The target is a TIGR03792 family protein from Cyanobacteriota, or possibly one domain of it. Its binding site spans helices, strands and loops, and combines a hydrophobic patch with several acidic side chains.

Target sequence: MVIEWLTFEMAPEHRERFIQADTEIWTAALSQYSGFVSKEIWIDPARENQVTAVIRWSTREAWKSIPGDALEPVAQRFNQALEFDYEMVESREFQVRRFPTTT

Starting design, an 83-residue minibinder: MEWRTANGIEYAVARRNGRFALALRKAEEEAIRLVRLIDRDNPDDVWREVRRIFFGGDNDPYAWSLYYNLKRRIERLIRELAQ

Predicted starting complex, target first:
Amino acid sequence: MVIEWLTFEMAPEHRERFIQADTEIWTAALSQYSGFVSKEIWIDPARENQVTAVIRWSTREAWKSIPGDALEPVAQRFNQALEFDYEMVESREFQVRRFPTTT
Amino acid sequence: MEWRTANGIEYAVARRNGRFALALRKAEEEAIRLVRLIDRDNPDDVWREVRRIFFGGDNDPYAWSLYYNLKRRIERLIRELAQ
Repeated sequence: MVIEWLTFEMAPEHRERFIQADTEIWTAALSQYSGFVSKEIWIDPARENQVTAVIRWSTREAWKSIPGDALEPVAQRFNQALEFDYEMVESREFQVRRFPTTT
Repeated sequence: MEWRTANGIEYAVARRNGRFALALRKAEEEAIRLVRLIDRDNPDDVWREVRRIFFGGDNDPYAWSLYYNLKRRIERLIRELAQ
């Protein structure tokens, strides 16, 4: 399992619109792929201008093999839905080394 | 030529004989990676080259989003310079 960890910055008044568009467009599209496990949106209460997306992928191969021609129109819709600029200020990839015990 | 930054990529646009000259580089690098003459709406292959050079090999959903974010910023700058 691989974790994609992304932090974005935008004007504080745009943060909720960014989260809404990300959920309605990216999460909705990605949830259809078998390699997609889950996604969470995190905020730091002390940083009103930041949003962190935490995406769990079953394998790196499943994440990286989604066809670019399937992703491109989703990215166009996402950026058309946002009438403001944003920056990605952090991008991290983690490999899950140990899983929680479910028993 | 005034440099602007978006998501670790620096870009600059200047007028050139009724067209626009676009230059792009990675923010950590001194070398310019791409220079092209473009029209206001960029109907040619320039955007394909930008995607290949600065975002190629990364098929992550948000790499696509950052590409379209960059394209929008450059197009906005061109419109501002055309006024």

The binder meets the site mainly through its second helix, with help from loop residues. All structures and binding effects described here are computed rather than measured.

## Mutant 1: Asn59Met

Asn59Met is predicted to leave the binder less able to bind than the starting design. Binder loop residue Asn59 hydrogen-bonds to the backbone of target Ile66, whereas methionine only grazes target Leu71. Nearby, binder Asp60 takes over the salt bridge to target Lys64 from binder Asp58 and loses its hydrogen bond to target Trp63, suggesting a disturbed loop.

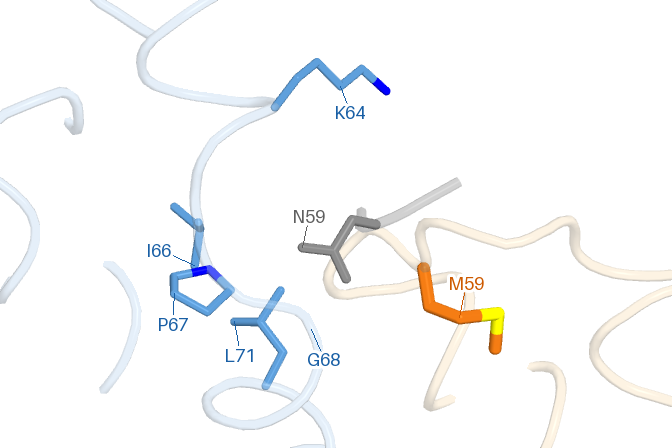
Asn59Met, with the old side chain gray, the new one orange, and target residues including Lys64, Ile66 and Leu71 blue. These views use one predicted model apiece and draw its polar contacts as dashes; only those that persist from model to model count as bonds in the text.

## Mutant 2: Trp64Gln

Under Trp64Gln, the modelled interface becomes far weaker. Trp64, in the binder's second helix, lies against target Gly68, Leu71 and Glu72. Glutamine still touches Leu71 and hydrogen-bonds to the backbones of the other two, but this apparently cannot replace a broad aromatic surface. Binder Asp58 and Asn59 also lose their polar links to the target.

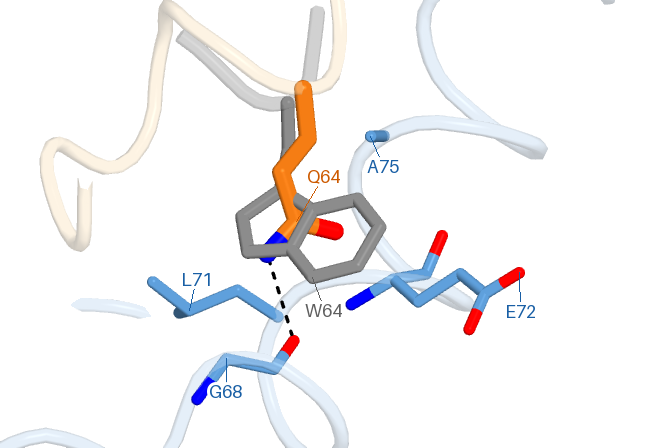
Trp64Gln beside target Gly68, Leu71 and Glu72.

## Mutant 3: Ala6Ile/Ser65Ala/Arg72Glu

With Ala6Ile/Ser65Ala/Arg72Glu, the binder is expected to hold the target less firmly. Isoleucine in the first strand improves contact with target Glu87, but helical position 65 trades its contacts with target Trp26 and Phe78 for a backbone hydrogen bond to target Asn79. Position 72 loses its hydrogen bonds to the target backbone and its salt bridge to target Asp85. That charge reversal is a plausible cause, though it is not isolated.

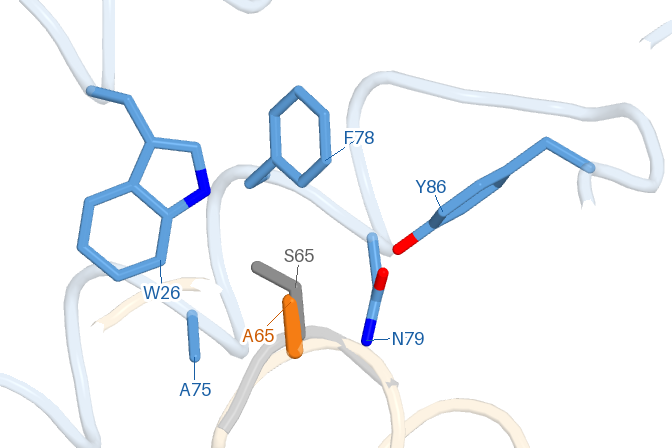
Ser65Ala near target Trp26, Phe78 and Asn79.

## Mutant 4: Asn69Ser

The Asn69Ser mutant is predicted to associate about as readily as the starting design, and is not kept. Both small polar side chains rest against target Tyr86 from the second helix, consistent with the neutral result.

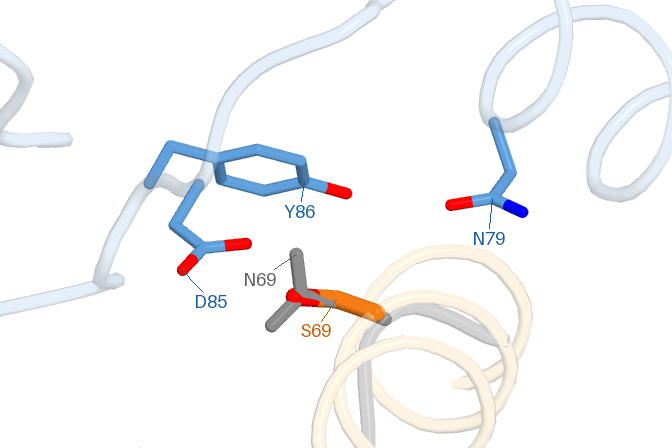
Asn69Ser with target Asn79, Asp85 and Tyr86.

## Mutant 5: Asn59Asp/Tyr68His/Asn69Val

Per the model, Asn59Asp/Tyr68His/Asn69Val probably lowers affinity sharply. The original residues engage target Ile66, the target helix from Glu72 to Asn79, and target Tyr86, respectively. The mutant cannot be placed reliably on the target, so its contacts and the share of each substitution are unknown.

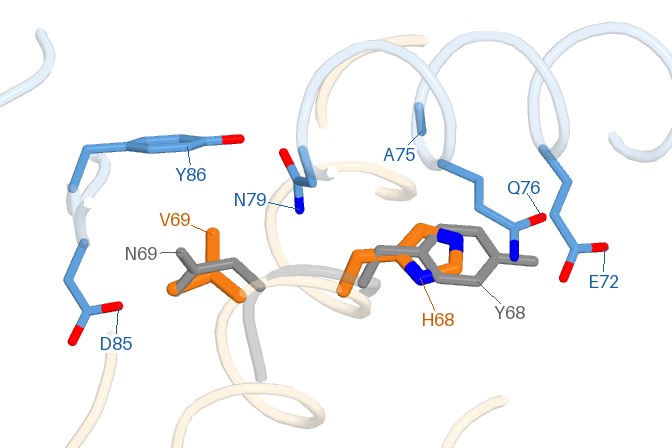
Tyr68His/Asn69Val near target Glu72, Gln76, Asn79 and Tyr86.

## Mutant 6: Asp60Trp

Asp60Trp is expected to make the binder less capable of binding. The loop aspartate hydrogen-bonds to target Trp63 but sits near the like charge of target Glu4. Tryptophan hydrogen-bonds to Glu4 instead and touches target Leu6, Trp63 and Met88. These added contacts do not explain the decline; the lost Trp63 bond or the extra bulk might.

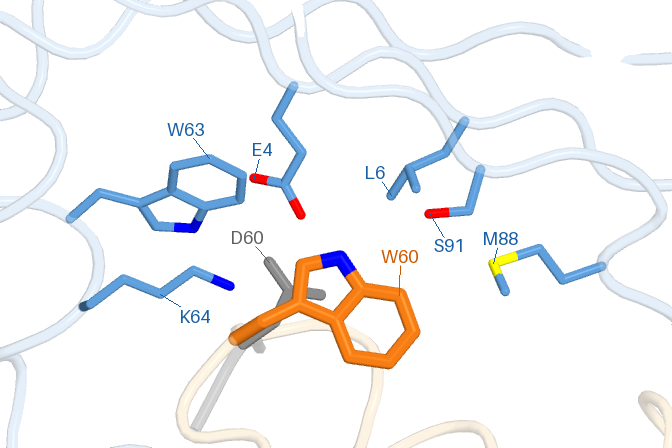
Asp60Trp among target Glu4, Leu6, Trp63 and Met88.

## Mutant 7: Ala6Leu/Asn59Gly/Ser65Ala

Under Ala6Leu/Asn59Gly/Ser65Ala, the predicted interface weakens greatly, and no dependable bound arrangement emerges. The substitutions enlarge a side chain near target Glu87 and remove those that hydrogen-bond to target Ile66 and Trp26. Ser65Ala also occurs in mutant 3, but neither case isolates it.

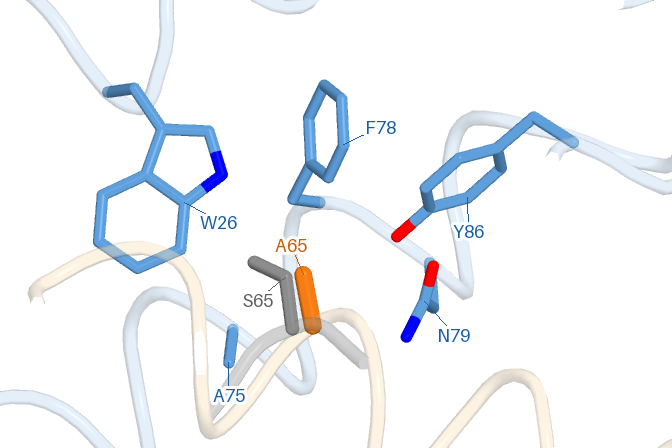
Ser65Ala with target Trp26, Phe78 and Tyr86.

## Mutant 8: Tyr68Glu

With Tyr68Glu, the binder is predicted to grip the target more firmly, and this becomes the best design so far. The helical tyrosine hydrogen-bonds to target Glu72 and Gln76. Glutamate gives up those bonds while still lying against target Ala75, Gln76 and Asn79. Binder Arg72 gains packing against Asn79, and binder Asn59 loses its bond to target Ile66. The contacts do not readily explain the gain, especially as the new charge sits near target Glu72.

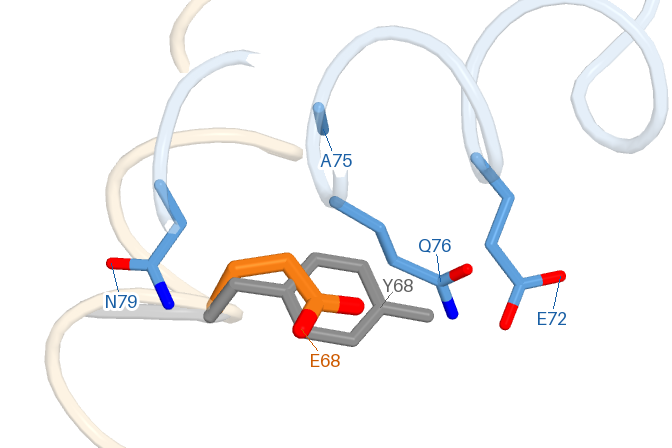
Tyr68Glu facing target Glu72, Ala75, Gln76 and Asn79.

## Mutant 9: Ile38Arg

Ile38Arg is computed to make association less favorable than in the best design so far. Neither residue at this binder loop position touches the target consistently, so the contacts offer no explanation.

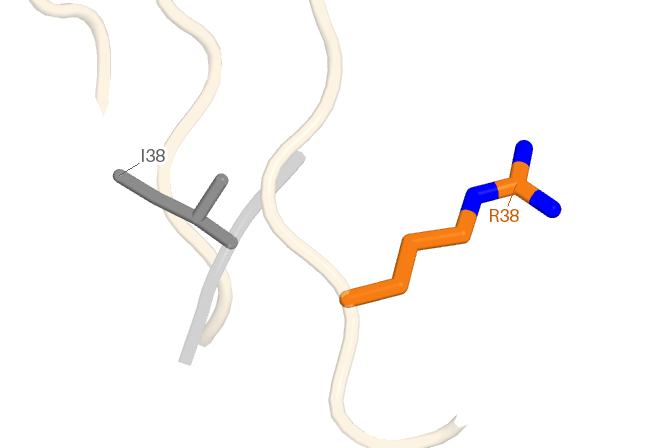
Ile38Arg, with no target residue close enough to draw.

## Mutant 10: Asn7Phe/Pro43Leu/Leu66Ala

Per the model, Asn7Phe/Pro43Leu/Leu66Ala probably boosts affinity, and all three are carried forward with Tyr68Glu. At loop position 7, phenylalanine forfeits a hydrogen bond to the target Met88 backbone, keeps the backbone bond to target Glu87, and spreads across target Tyr86, Glu87 and Met88. Helical position 66 exchanges contact with Met88 for a backbone hydrogen bond to Tyr86, perhaps making room for the ring. Position 43, in the first helix, stays out of contact. Binder Asn69 gains a hydrogen bond to target Asn79. The benefit cannot be assigned to one substitution.

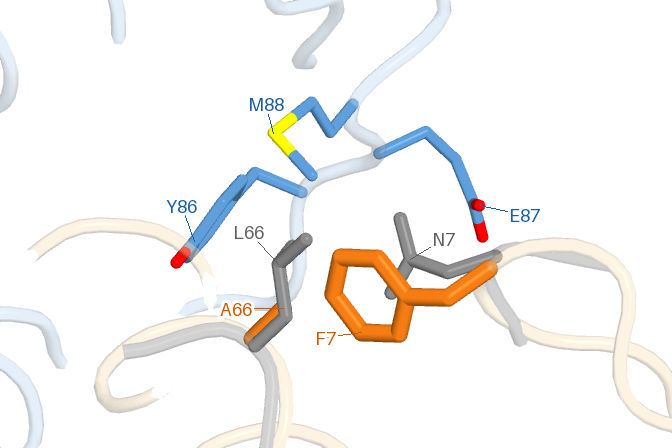
Asn7Phe/Leu66Ala beside target Tyr86, Glu87 and Met88.

## Mutant 11: Leu37Trp

Leu37Trp is predicted to leave the binder about as able to bind as the best design so far, and is not adopted. Neither side chain at this strand position makes lasting contact with the target.

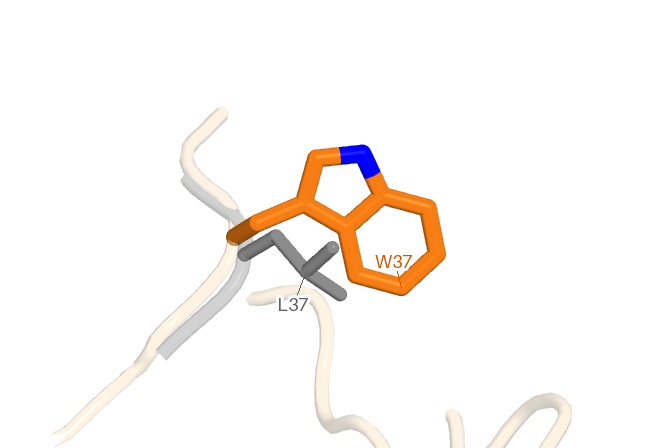
Leu37Trp, with no target residue near enough to show.

## Mutant 12: Leu24Ala/Asp41Glu/Gln83Arg

Under Leu24Ala/Asp41Glu/Gln83Arg, the computed interface becomes much weaker, with no trustworthy placement of the binder. Binder Leu24 lies in a strand and the other two in loops. None steadily touches the target beforehand, which suggests an indirect effect.

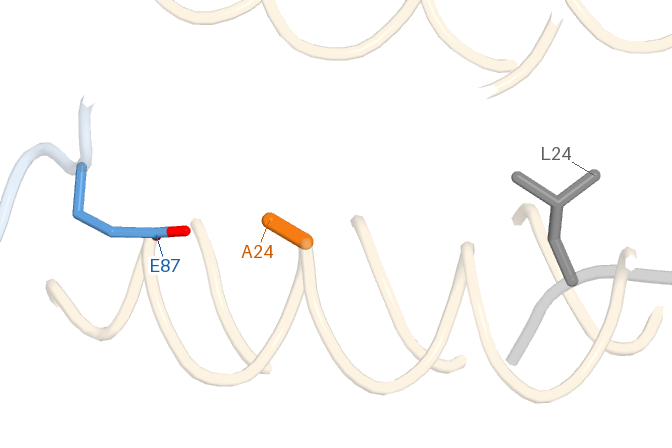
Leu24Ala near target Glu87, with the mutant laid onto the earlier design's pose.

## Mutant 13: Leu24Ala

With Leu24Ala alone, the binder is expected to hold the target far less firmly, and again cannot be placed reliably. This substitution therefore suffices for a loss like that of mutant 12. Leucine may support the binder's own fold, where alanine would leave a cavity.

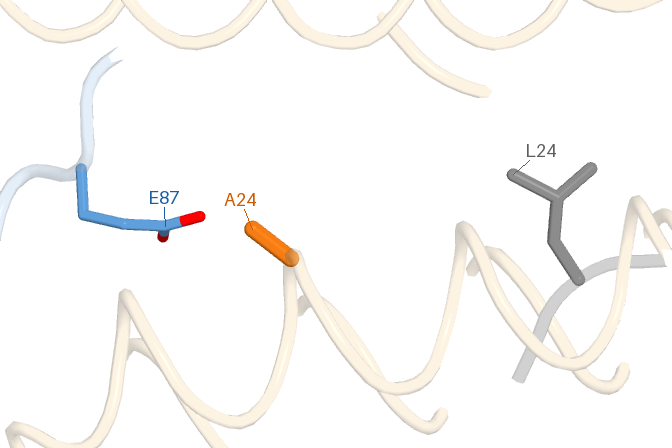
Leu24Ala superimposed on the earlier design's pose, with target Glu87.

## Mutant 14: Lys71Arg

The Lys71Arg mutant is predicted to associate less readily than the best design so far. Neither side chain at this helical position engages the target steadily. However, neighboring binder Arg72 loses its hydrogen bonds to the backbones of target Asn79 and Leu82, which may outweigh new bonds from binder Ser65 and Asn69.

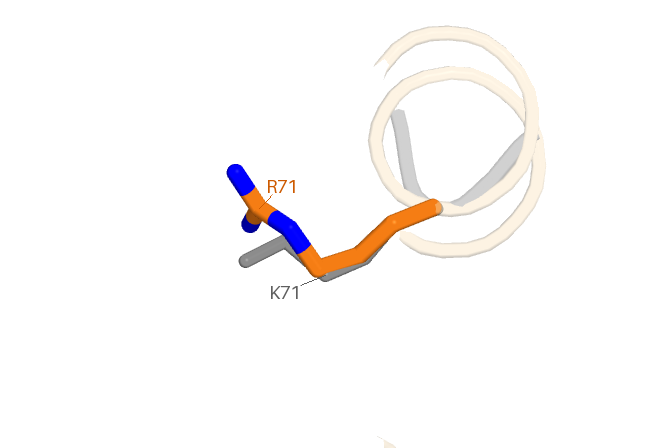
Lys71Arg, with no target residue within drawing range.

## Mutant 15: Glu68Ser/Asn69Val/Arg76Asn

Per the model, Glu68Ser/Asn69Val/Arg76Asn probably reduces affinity greatly, and no credible complex results. These helical substitutions shorten the side chain facing target Ala75 and Gln76, remove an amide bonded to target Asn79, and remove the charge paired with target Asp85. Valine, also present in mutant 5, suits helices poorly, but its effect is not isolated.

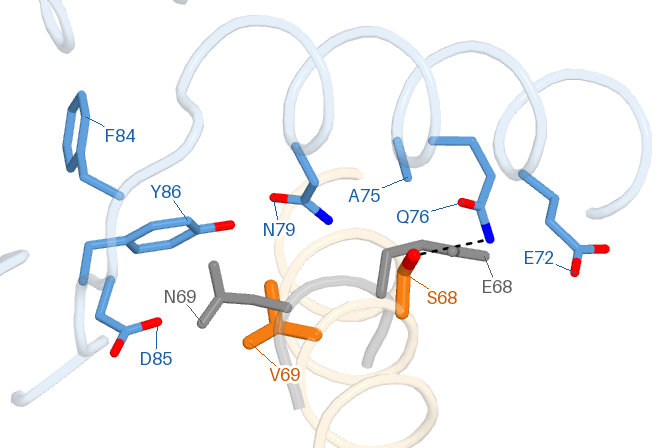
Glu68Ser/Asn69Val near target Gln76, Asn79, Asp85 and Tyr86.

## Mutant 16: Leu37Phe

Leu37Phe is expected to leave binding ability about the same, and is not kept. Like leucine and tryptophan, phenylalanine makes no steady target contact from this strand position, which appears to tolerate large hydrophobic residues.

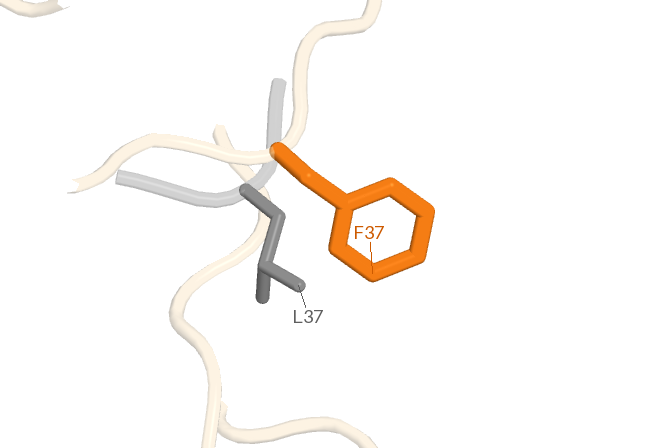
Leu37Phe, with no target residue close enough to appear.

## Mutant 17: Tyr62Phe/Ala66Ser/Arg72Glu

Under Tyr62Phe/Ala66Ser/Arg72Glu, the modelled interface is far weaker. All three lie in the second helix. Phenylalanine keeps the contacts with target Leu6, Phe8, Trp26 and Ile55 but lacks the hydroxyl that bonds to target Asp22 and Lys39. Position 66 loses its backbone bond to target Tyr86, and position 72 its bonds to the backbones of target Asn79, Leu82 and Phe84. Any of these losses could contribute.

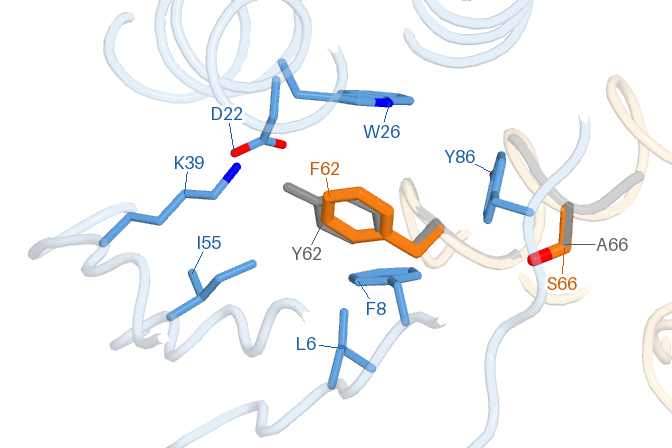
Tyr62Phe/Ala66Ser with target Asp22, Trp26, Lys39 and Tyr86.

## Mutant 18: Phe7Ala

With Phe7Ala, the predicted hold on the target is much looser. Alanine retains the loop's backbone hydrogen bond to target Glu87 but no longer covers target Tyr86, Glu87 and Met88. Binder Glu68, Asn69 and Arg72 also lose contacts, despite gains at positions 65 and 66. This single substitution suggests that the ring is an important anchor in this design.

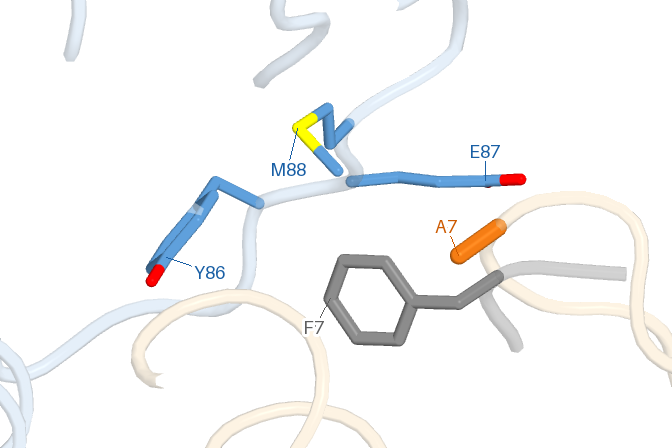
Phe7Ala beside target Tyr86, Glu87 and Met88.

## Final design and site preferences

The best design overall is mutant 10, which carries Asn7Phe/Pro43Leu/Leu66Ala/Tyr68Glu. It is predicted to bind far better than the starting design, and its interface is modelled with confidence.

Final sequence: MEWRTAFGIEYAVARRNGRFALALRKAEEEAIRLVRLIDRDNLDDVWREVRRIFFGGDNDPYAWSAYENLKRRIERLIRELAQ

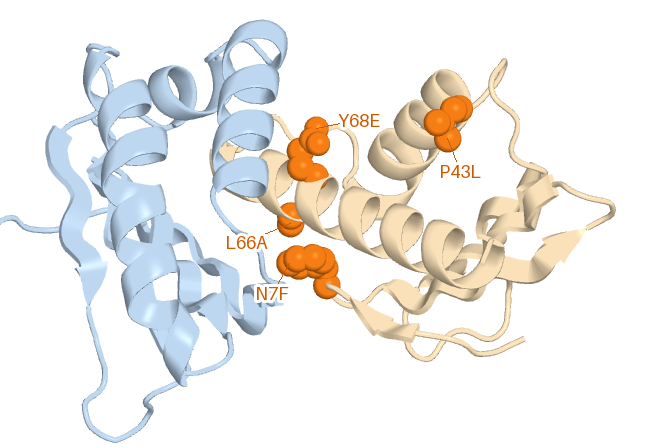
The final complex, with the target pale blue, the binder pale orange and the side chains that differ from the start as orange spheres.

The predictions favor aromatic anchors on the binder: Phe7 over target Tyr86 to Met88, and Trp64 against target Gly68, Leu71 and Glu72. Single substitutions support both. Binder Pro61 and Tyr62 cover the hydrophobic patch around target Trp26, with the tyrosine hydroxyl reaching target Asp22 and Lys39, though neither is tested alone.

Around these anchors, the predictions favor polar binder residues: asparagine over methionine at 59, aspartate over tryptophan at 60, glutamate over tyrosine at 68, and asparagine or serine at 69. The preferred design also has small side chains at 65 and 66, Arg72 bonded to the target backbone, and Arg73 and Arg76 paired with target Asp85, although the evidence for these comes only from contacts and combined substitutions.

The predictions argue against removing the rings at 7 and 64, and against combinations that strip hydrogen-bonding groups or positive charge from the second helix. They also favor keeping binder Leu24, Ile38 and Lys71, whose tested replacements weaken computed binding even though none steadily touches the target.